# Redesigning a Minibinder for a Ryr Domain, One Candidate at a Time

The target is the Ryanodine receptor Ryr domain-containing protein from Alphaproteobacteria, and the binder is a 65-residue minibinder.

Target sequence: MNSDSFQESLNSIARTVHEAVRAWSTAHGQSDIPNWDDAPEWMRASTYESVVRVIENAGMSGRELHQFWVEEKMRDGWQYGPTKSSEARAHPLMIPFDELPVTERLKDDLVVAIVRALTRQEGDILEPVFRPETIND

Starting binder sequence: MTIWERRVRRALAPYRAYADRMARLDPARAPLARAGRRILEELIERVGREGFSEDPGAIVLRALR

Structure prediction before any mutation:
Amino acid sequence: MNSDSFQESLNSIARTVHEAVRAWSTAHGQSDIPNWDDAPEWMRASTYESVVRVIENAGMSGRELHQFWVEEKMRDGWQYGPTKSSEARAHPLMIPFDELPVTERLKDDLVVAIVRALTRQEGDILEPVFRPETIND
Amino acid sequence: MTIWERRVRRALAPYRAYADRMARLDPARAPLARAGRRILEELIERVGREGFSEDPGAIVLRALR
Repeated sequence: MNSDSFQESLNSIARTVHEAVRAWSTAHGQSDIPNWDDAPEWMRASTYESVVRVIENAGMSGRELHQFWVEEKMRDGWQYGPTKSSEARAHPLMIPFDELPVTERLKDDLVVAIVRALTRQEGDILEPVFRPETIND
Repeated sequence: MTIWERRVRRALAPYRAYADRMARLDPARAPLARAGRRILEELIERVGREGFSEDPGAIVLRALR
């Protein structure tokens, strides 16, 4: 195993995660996410970090992933603001997980689900993170 | 279809169903749901095309240790 194989595998997982999140966001009215190839480096780096965290922590939840994302943003100088602004480094989702809209909580669960689908797990069980009937907006 | 394409498709199924349900409840969402579905099909096709012949998560995990 070499660094090229590592980078190829990480990139493939991260691209899949990013595109799944983009699809989800698009279906819910957020169409300003660039595709993976056009994404700025900070966005790709954030995805890489999320993927690595899920891989390293087989039991990680969407809640824990959100908490790590908020911590990453805070380290980069971001804070809560009601409107996303890169100039002000403000993001409306820098709030507790339980205060997130359901579609945003499901986005974090989606990230975990995709990483697990591309990771061989003991038992090889692919359970959906949620079912349509259990989702009430 | 590779095992990885099948696993990704299976993981995405409830998310597709949710988006389709929302489009039925609000017809103004139908174009958005279709756009999102197109992205999902493209990413699934890419997973199949790349042919993850190895365990990509295990490769990453071993490199991190």

Everything below is computed, not measured: the structures are models, and each binding change reflects how a structure prediction model scored that variant's interface.

## R7H and Y18F

The first candidate changed two helix 1 residues, R7H and Y18F. Predicted binding was far weaker, and neither mutation was kept. R7 had formed a salt bridge with target D124 and hydrogen bonds to the target backbone at R116, A117 and T119. H7 only grazed T26, in a different pose. Y18 had rested on W24, H28, F130 and I135, while F18 met R15 instead. Histidine is shorter than arginine and mostly uncharged, so it probably could not replace R7's charge pairing.

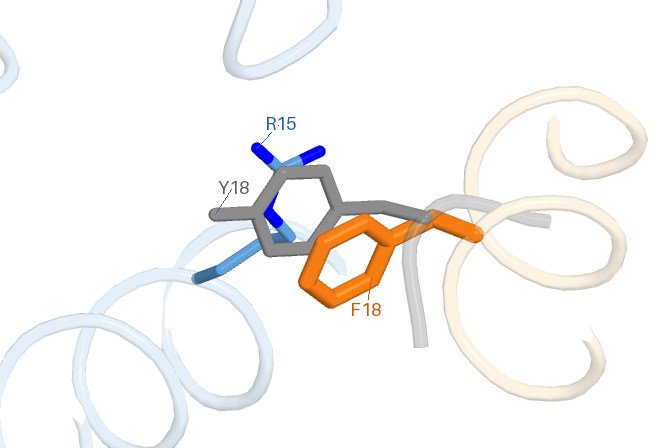
Y18F beside target residue R15, with the old side chain in gray, the new one in orange and the target in blue; the old binder is laid onto the new pose. Each close-up shows one of several predicted models, with close polar atoms joined by dashes; the text follows the consensus of the predictions, so the two can differ.

## R21K and L61S

The next candidate combined R21K, late in helix 1, with L61S in helix 3. The pair was predicted to be neutral, so the working design stayed as it was. R21 had only brushed target residues P132 and E133, and K21 made no lasting contact. S61 kept just a trace of L61's contact with I55. Both residues sat at thinly populated spots, which may be why so little changed.

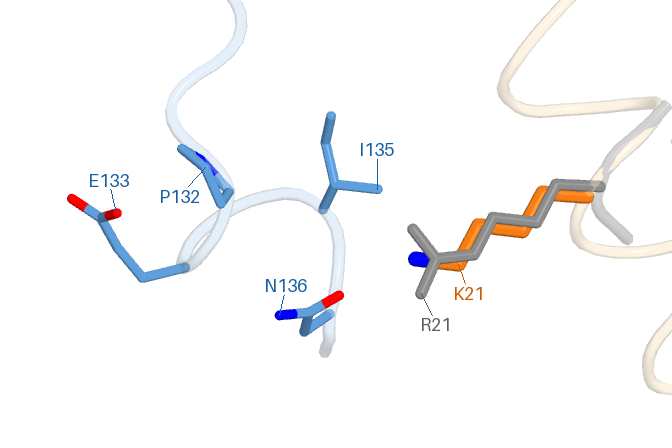
R21K near target residues P132, E133, I135 and N136.

## L32I and A63D

This candidate paired L32I in helix 2 with A63D in helix 3. It was far inferior by the score, and both mutations were dropped. In the working design, L32 touched target residues A27 and G29, and A63 sat against F6. The variant's modelled pose was too uncertain to say what replaced those contacts. A negative charge beside greasy F6 is a plausible problem, but the two mutations were not separated.

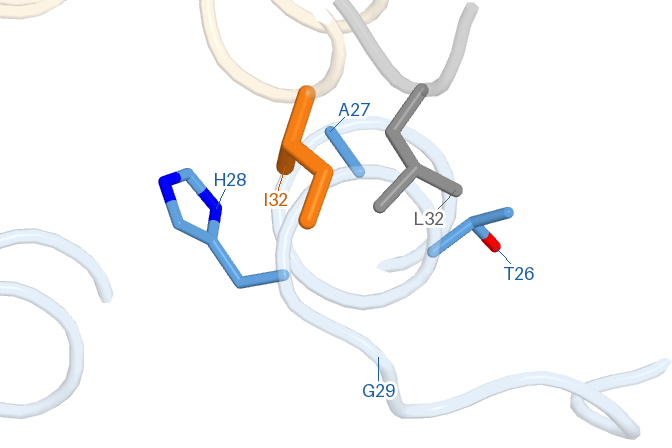
L32I near target residues T26, A27, H28 and G29.

## R7E, Y18W and A63L

Here R7E and Y18W in helix 1 were joined by A63L in helix 3. The trio was predicted to destabilize the complex severely, and none of it was carried forward. The binder took up a different pose, in which E7 and L63 had no lasting target contact and W18 lay against S12 and R15. E7 reverses the charge that had paired with the target's D124, which likely counted against it.

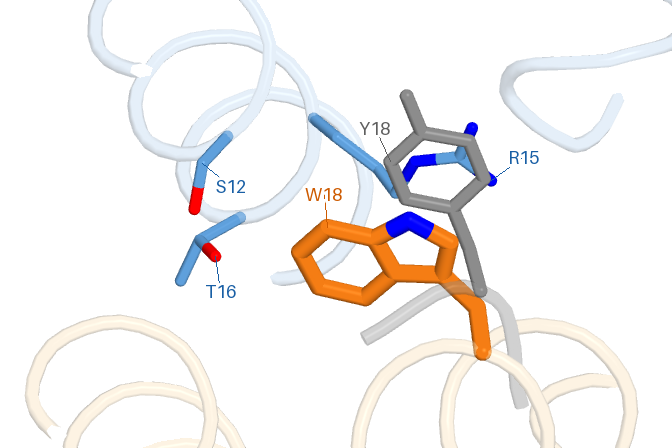
Y18W near target residues S12, R15 and T16, with the old binder laid onto the new pose.

## A33P, E50R and V60K

This candidate carried A33P in helix 2, E50R in a loop and V60K in helix 3. Predicted affinity fell sharply, and the working design was unchanged. V60 had been buried against target residues F6, S9, L10 and I55, but K60 held none of them. The pose shifted, and R7 lost its hydrogen bonds to the backbone of R116 and T119. Putting a charged lysine in place of a greasy valine probably hurt, though proline in a helix could have contributed.

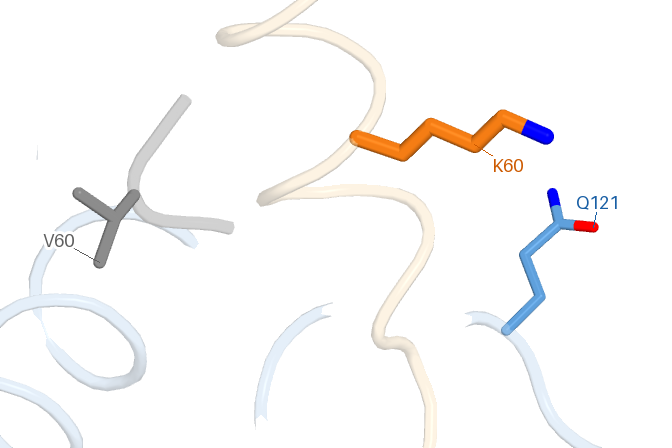
V60K near target residue Q121, with the old binder laid onto the new pose.

## M22G and E50D

Next came M22G in helix 1 with E50D in the loop before helix 3. The combination was predicted to be strongly deleterious, and neither mutation stayed. The size of the drop is hard to read from the contacts: M22 had no steady target partner, E50 only skimmed S12, and the variant's pose was unreliable. Glycine does tend to loosen helices, which is one possible factor.

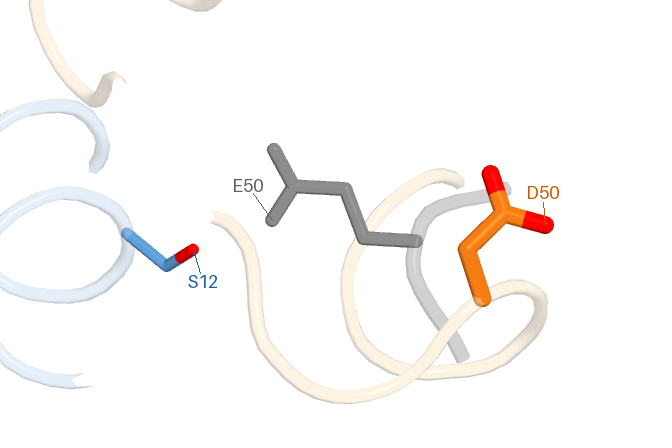
E50D near target residue S12, with the variant laid onto the earlier design's pose.

## V47S, D55W and R62Y

This candidate changed V47S in helix 2, D55W in a loop and R62Y in helix 3. Predicted binding was weaker, so the working design was retained. D55 had hydrogen-bonded to the backbone of target R120. W55 instead spread over T119, R120 and Q121, and Y62 picked up M1. Elsewhere, R7 exchanged its hydrogen bonds at R116 and T119 for one at R120. The extra aromatic surface apparently did not make up for the lost polar contacts.

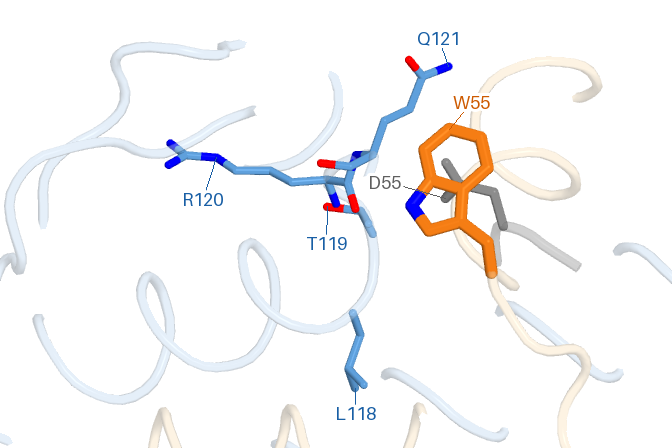
D55W near target residues L118, T119, R120 and Q121.

## L32G and A63F

Two positions seen earlier returned with new residues: L32G in helix 2 and A63F in helix 3. This pair was predicted to stabilize the complex, a plain improvement, and both mutations entered the working design. F63 kept A63's contact with target F6 and added M1 and S3. G32, by contrast, only skimmed T26 and A27. A larger aromatic side chain offers more greasy surface, so F63 is the likelier contributor, although the pair was not split here.

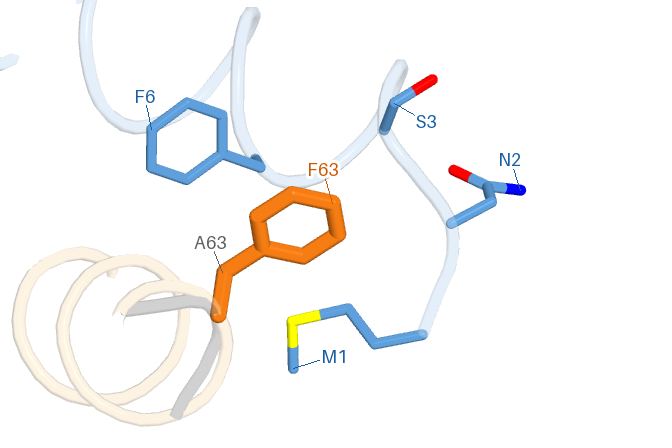
A63F near target residues M1, N2, S3 and F6.

## V8M and Y18I

With G32 and F63 in place, this candidate changed two helix 1 residues, V8M and Y18I. The predicted effect was neutral, and neither was adopted. M8 left target L118 for T16 and I114. I18 kept only W24, giving up Y18's contacts with H28, L106 and I135. Meanwhile M22 reached H28 and F52 reached I13, so new nonpolar contacts may have offset the losses.

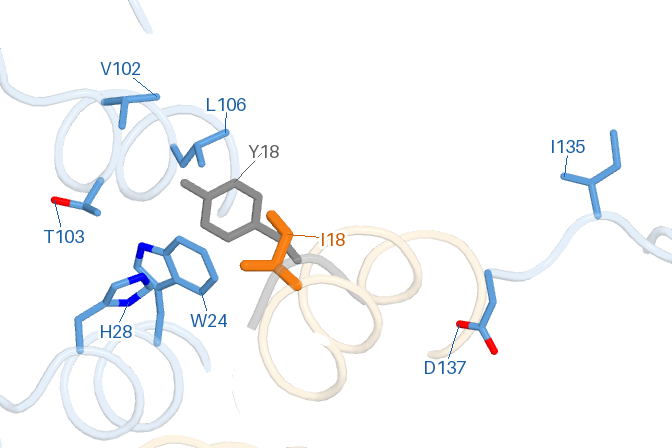
Y18I near target residues W24, H28, V102, T103, L106, I135 and D137.

## I39R and F63A

I39R in helix 2 was tested together with F63A, which restored the original alanine in helix 3. The candidate was inferior by the score, and the working design kept I39 and F63. I39 had nestled among target residues E19, R22, A23 and T26. R39 gained a hydrogen bond to T26 but sat close to R22, and like charges repel. A63 gave up M1 and S3. Either change could have contributed.

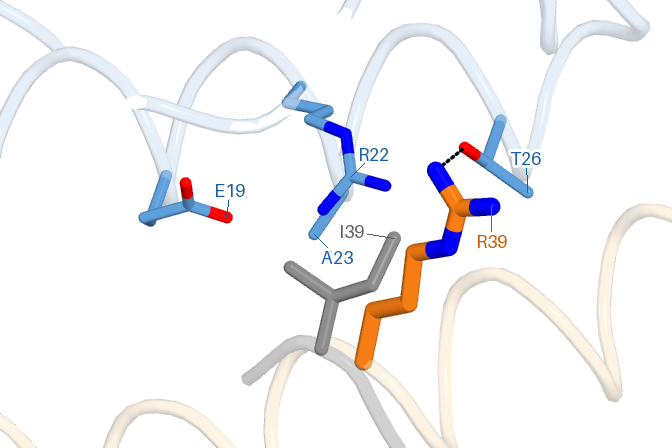
I39R near target residues E19, R22, A23 and T26.

## V8I and Y15M

Two more helix 1 mutations followed, V8I and Y15M. Together they were predicted to be deleterious, and both were set aside. I8 held on to target L118 and added I114, so its own contacts show no obvious fault. M15 lost Y15's contacts with L106, D109 and F130, along with its hydrogen bonds to the backbone of D109 and L110. Losing the greasy contact with F130 may explain part of the decline.

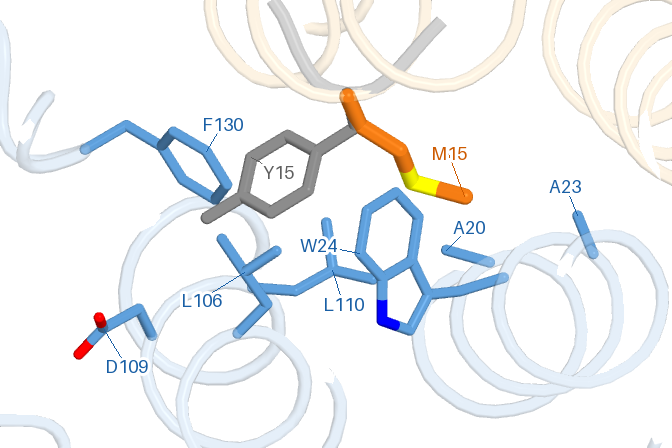
Y15M near target residues A20, A23, W24, L106, D109, L110 and F130.

## Y15D, D55A and R62K

This candidate combined Y15D in helix 1, D55A in a loop and R62K in helix 3. Predicted affinity dropped steeply, and nothing was carried over. The modelled pose was too uncertain to support any new contacts. Y15 had been surrounded by target residues that included L106, L110 and F130, a poor setting for a negative charge. The loss of D55's hydrogen bond to the R120 backbone could also have mattered.

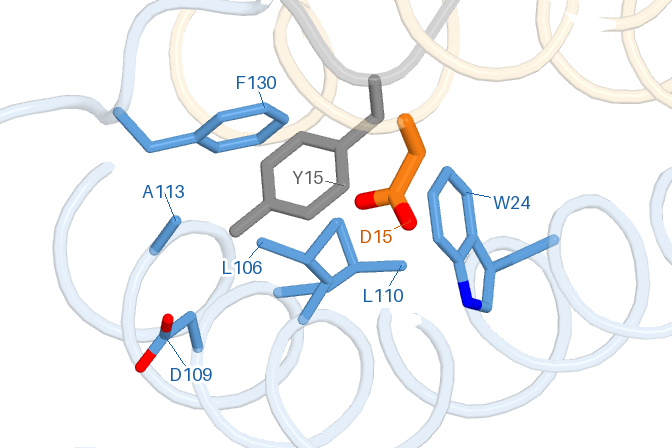
Y15D near target residues W24, L106, D109, L110, A113 and F130, with the variant laid onto the earlier design's pose.

## R7Y and L43I

R7Y in helix 1 was paired with L43I in helix 2. Predicted binding was much weaker, and the working design did not change. No dependable pose emerged, so the new contacts are unknown. What was at stake is clearer: R7's salt bridge with target D124 and its backbone hydrogen bonds at R116 and A117, plus L43's contact with E19 and A20. Tyrosine carries no positive charge to pair with D124, a likely handicap.

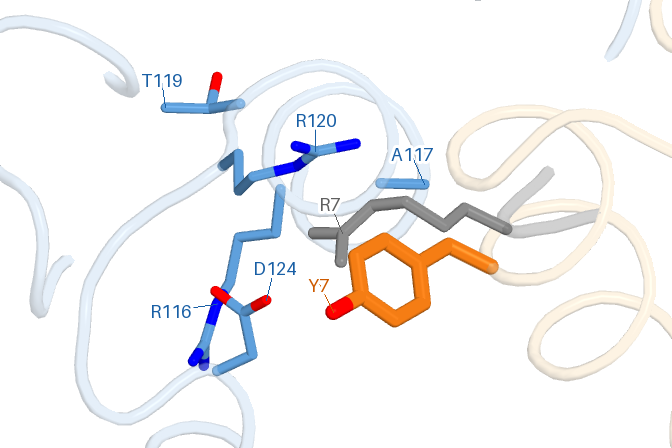
R7Y near target residues R116, A117, T119, R120 and D124, with the variant laid onto the earlier design's pose.

## I3W, V8W and L12M

Three helix 1 mutations came together: I3W, V8W and L12M. The set was predicted to be strongly destabilizing, and none was kept. W3 moved from target R120 to L118, W8 from L118 to T16 and I114, and M12 kept I114 while adding L110. M8 had earlier touched the same two residues as W8 without a predicted penalty, so tryptophan's bulk may be the difference.

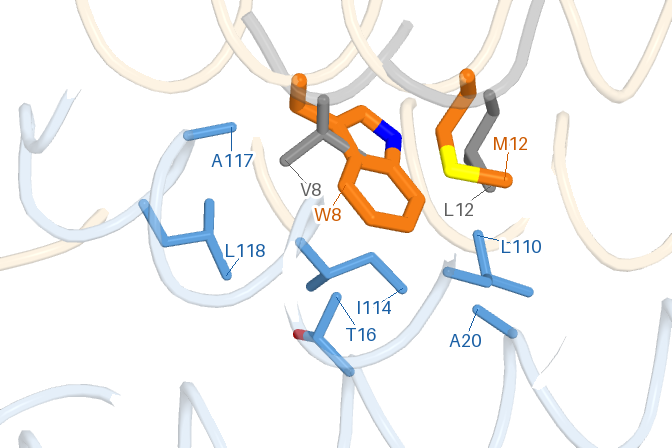
V8W and L12M near target residues T16, A20, L110, I114, A117 and L118.

## G32L, S53D and F63A

This candidate reversed both adopted mutations, with G32L in helix 2 and F63A in helix 3, and added S53D in a loop. Its predicted binding was essentially level with the working design, which therefore stood. L32 regained target residues A27 and G29, while A63 kept only F6. D53, like S53, had no steady contact. The contacts do not settle why the balance came out even, and the result leaves some doubt about how much G32 and F63 contribute.

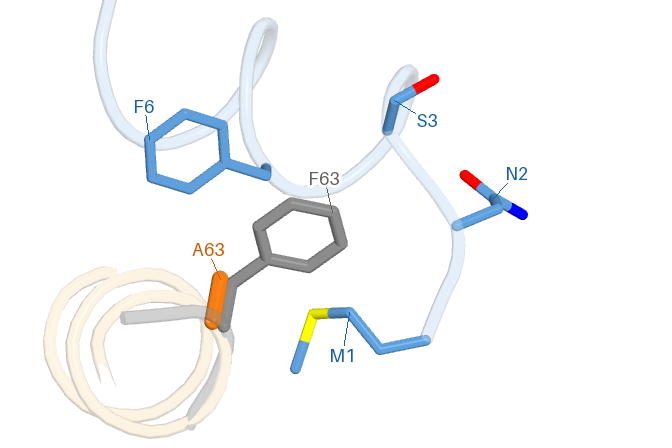
F63A near target residues M1, N2, S3 and F6.

## A11D, E50P and E54R

A11D in helix 1 was combined with two loop mutations, E50P and E54R. The candidate was far inferior by the score, and all three were discarded. R54 did form a salt bridge with target E122. However, the pose shifted, D11 moved from A113 to V129, and P50 lost E50's hydrogen bond to S12. A charged aspartate replacing a small nonpolar residue is a reasonable suspect, and one new salt bridge was evidently not enough.

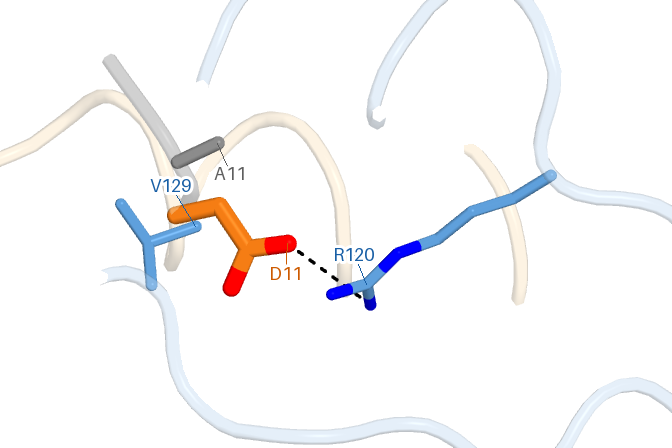
A11D near target residues R120 and V129, with the old binder laid onto the new pose.

## Y15I, A19F and L43E

This candidate joined Y15I and A19F in helix 1 with L43E in helix 2. It was predicted to be beneficial, a plain gain, and all three mutations were carried into the working design. I15 lost Y15's hydrogen bonds but stayed against target residues L110 and F130 and added I114. F19 turned a glancing contact into a broad one with A23, W24 and A27. E43 gained a hydrogen bond to T16. More greasy surface plus a polar match may explain the gain, but the shares cannot be separated.

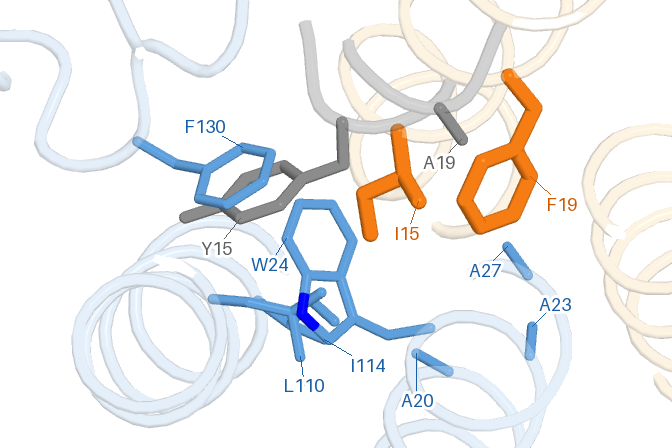
Y15I and A19F near target residues A20, A23, W24, A27, L110, I114 and F130.

## The overall best design

The last working design is the overall best. It carries Y15I, A19F, L32G, L43E and A63F, and its predicted binding is far stronger than the starting design's.

Final binder sequence: MTIWERRVRRALAPIRAYFDRMARLDPARAPGARAGRRILEEEIERVGREGFSEDPGAIVLRFLR

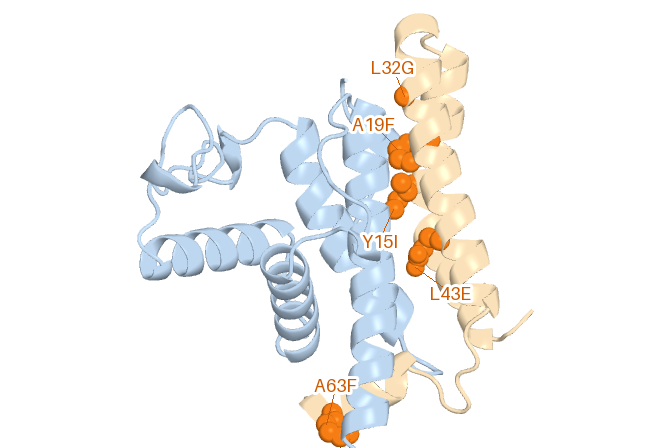
The whole final complex, with the target in pale blue, the binder in pale orange and the side chains that differ from the start as orange spheres.

## What this target wants from a binder

The predictions favor an arginine at position 7, where its side chain hydrogen-bonds to the target backbone at A117, L118 and R120. Histidine, glutamate and tyrosine each came with a large predicted loss, though always alongside other mutations.

Along helix 1, they favor greasy side chains. Position 8 appears to suit a modest one such as valine, with methionine tolerated and tryptophan suspect. Position 15 seems to need contact with L110 and F130: isoleucine kept both, methionine lost F130, and aspartate fared worst. Phenylalanine at 19 covers A23, W24 and A27. Position 18 is less clear, since isoleucine was neutral in company while phenylalanine and tryptophan appeared only in candidates that also lost R7.

In helix 2, isoleucine at 39 looks preferable to arginine near the target's R22, and glutamate at 43 suits T16. In helix 3, V60 fills a greasy site formed by F6, L10, I13 and I55, a doubtful place for lysine. Phenylalanine at 63 reaches M1, S3 and F6, but its benefit remains uncertain because a candidate that reverted it, along with G32, scored level.

In the loop before helix 3, E50 hydrogen-bonds to S12, and every candidate that replaced it fell sharply, again with other changes present. Overall, the predictions advise against placing charge in greasy contacts, giving up R7's positive charge, or expecting one new contact to rescue a shifted pose.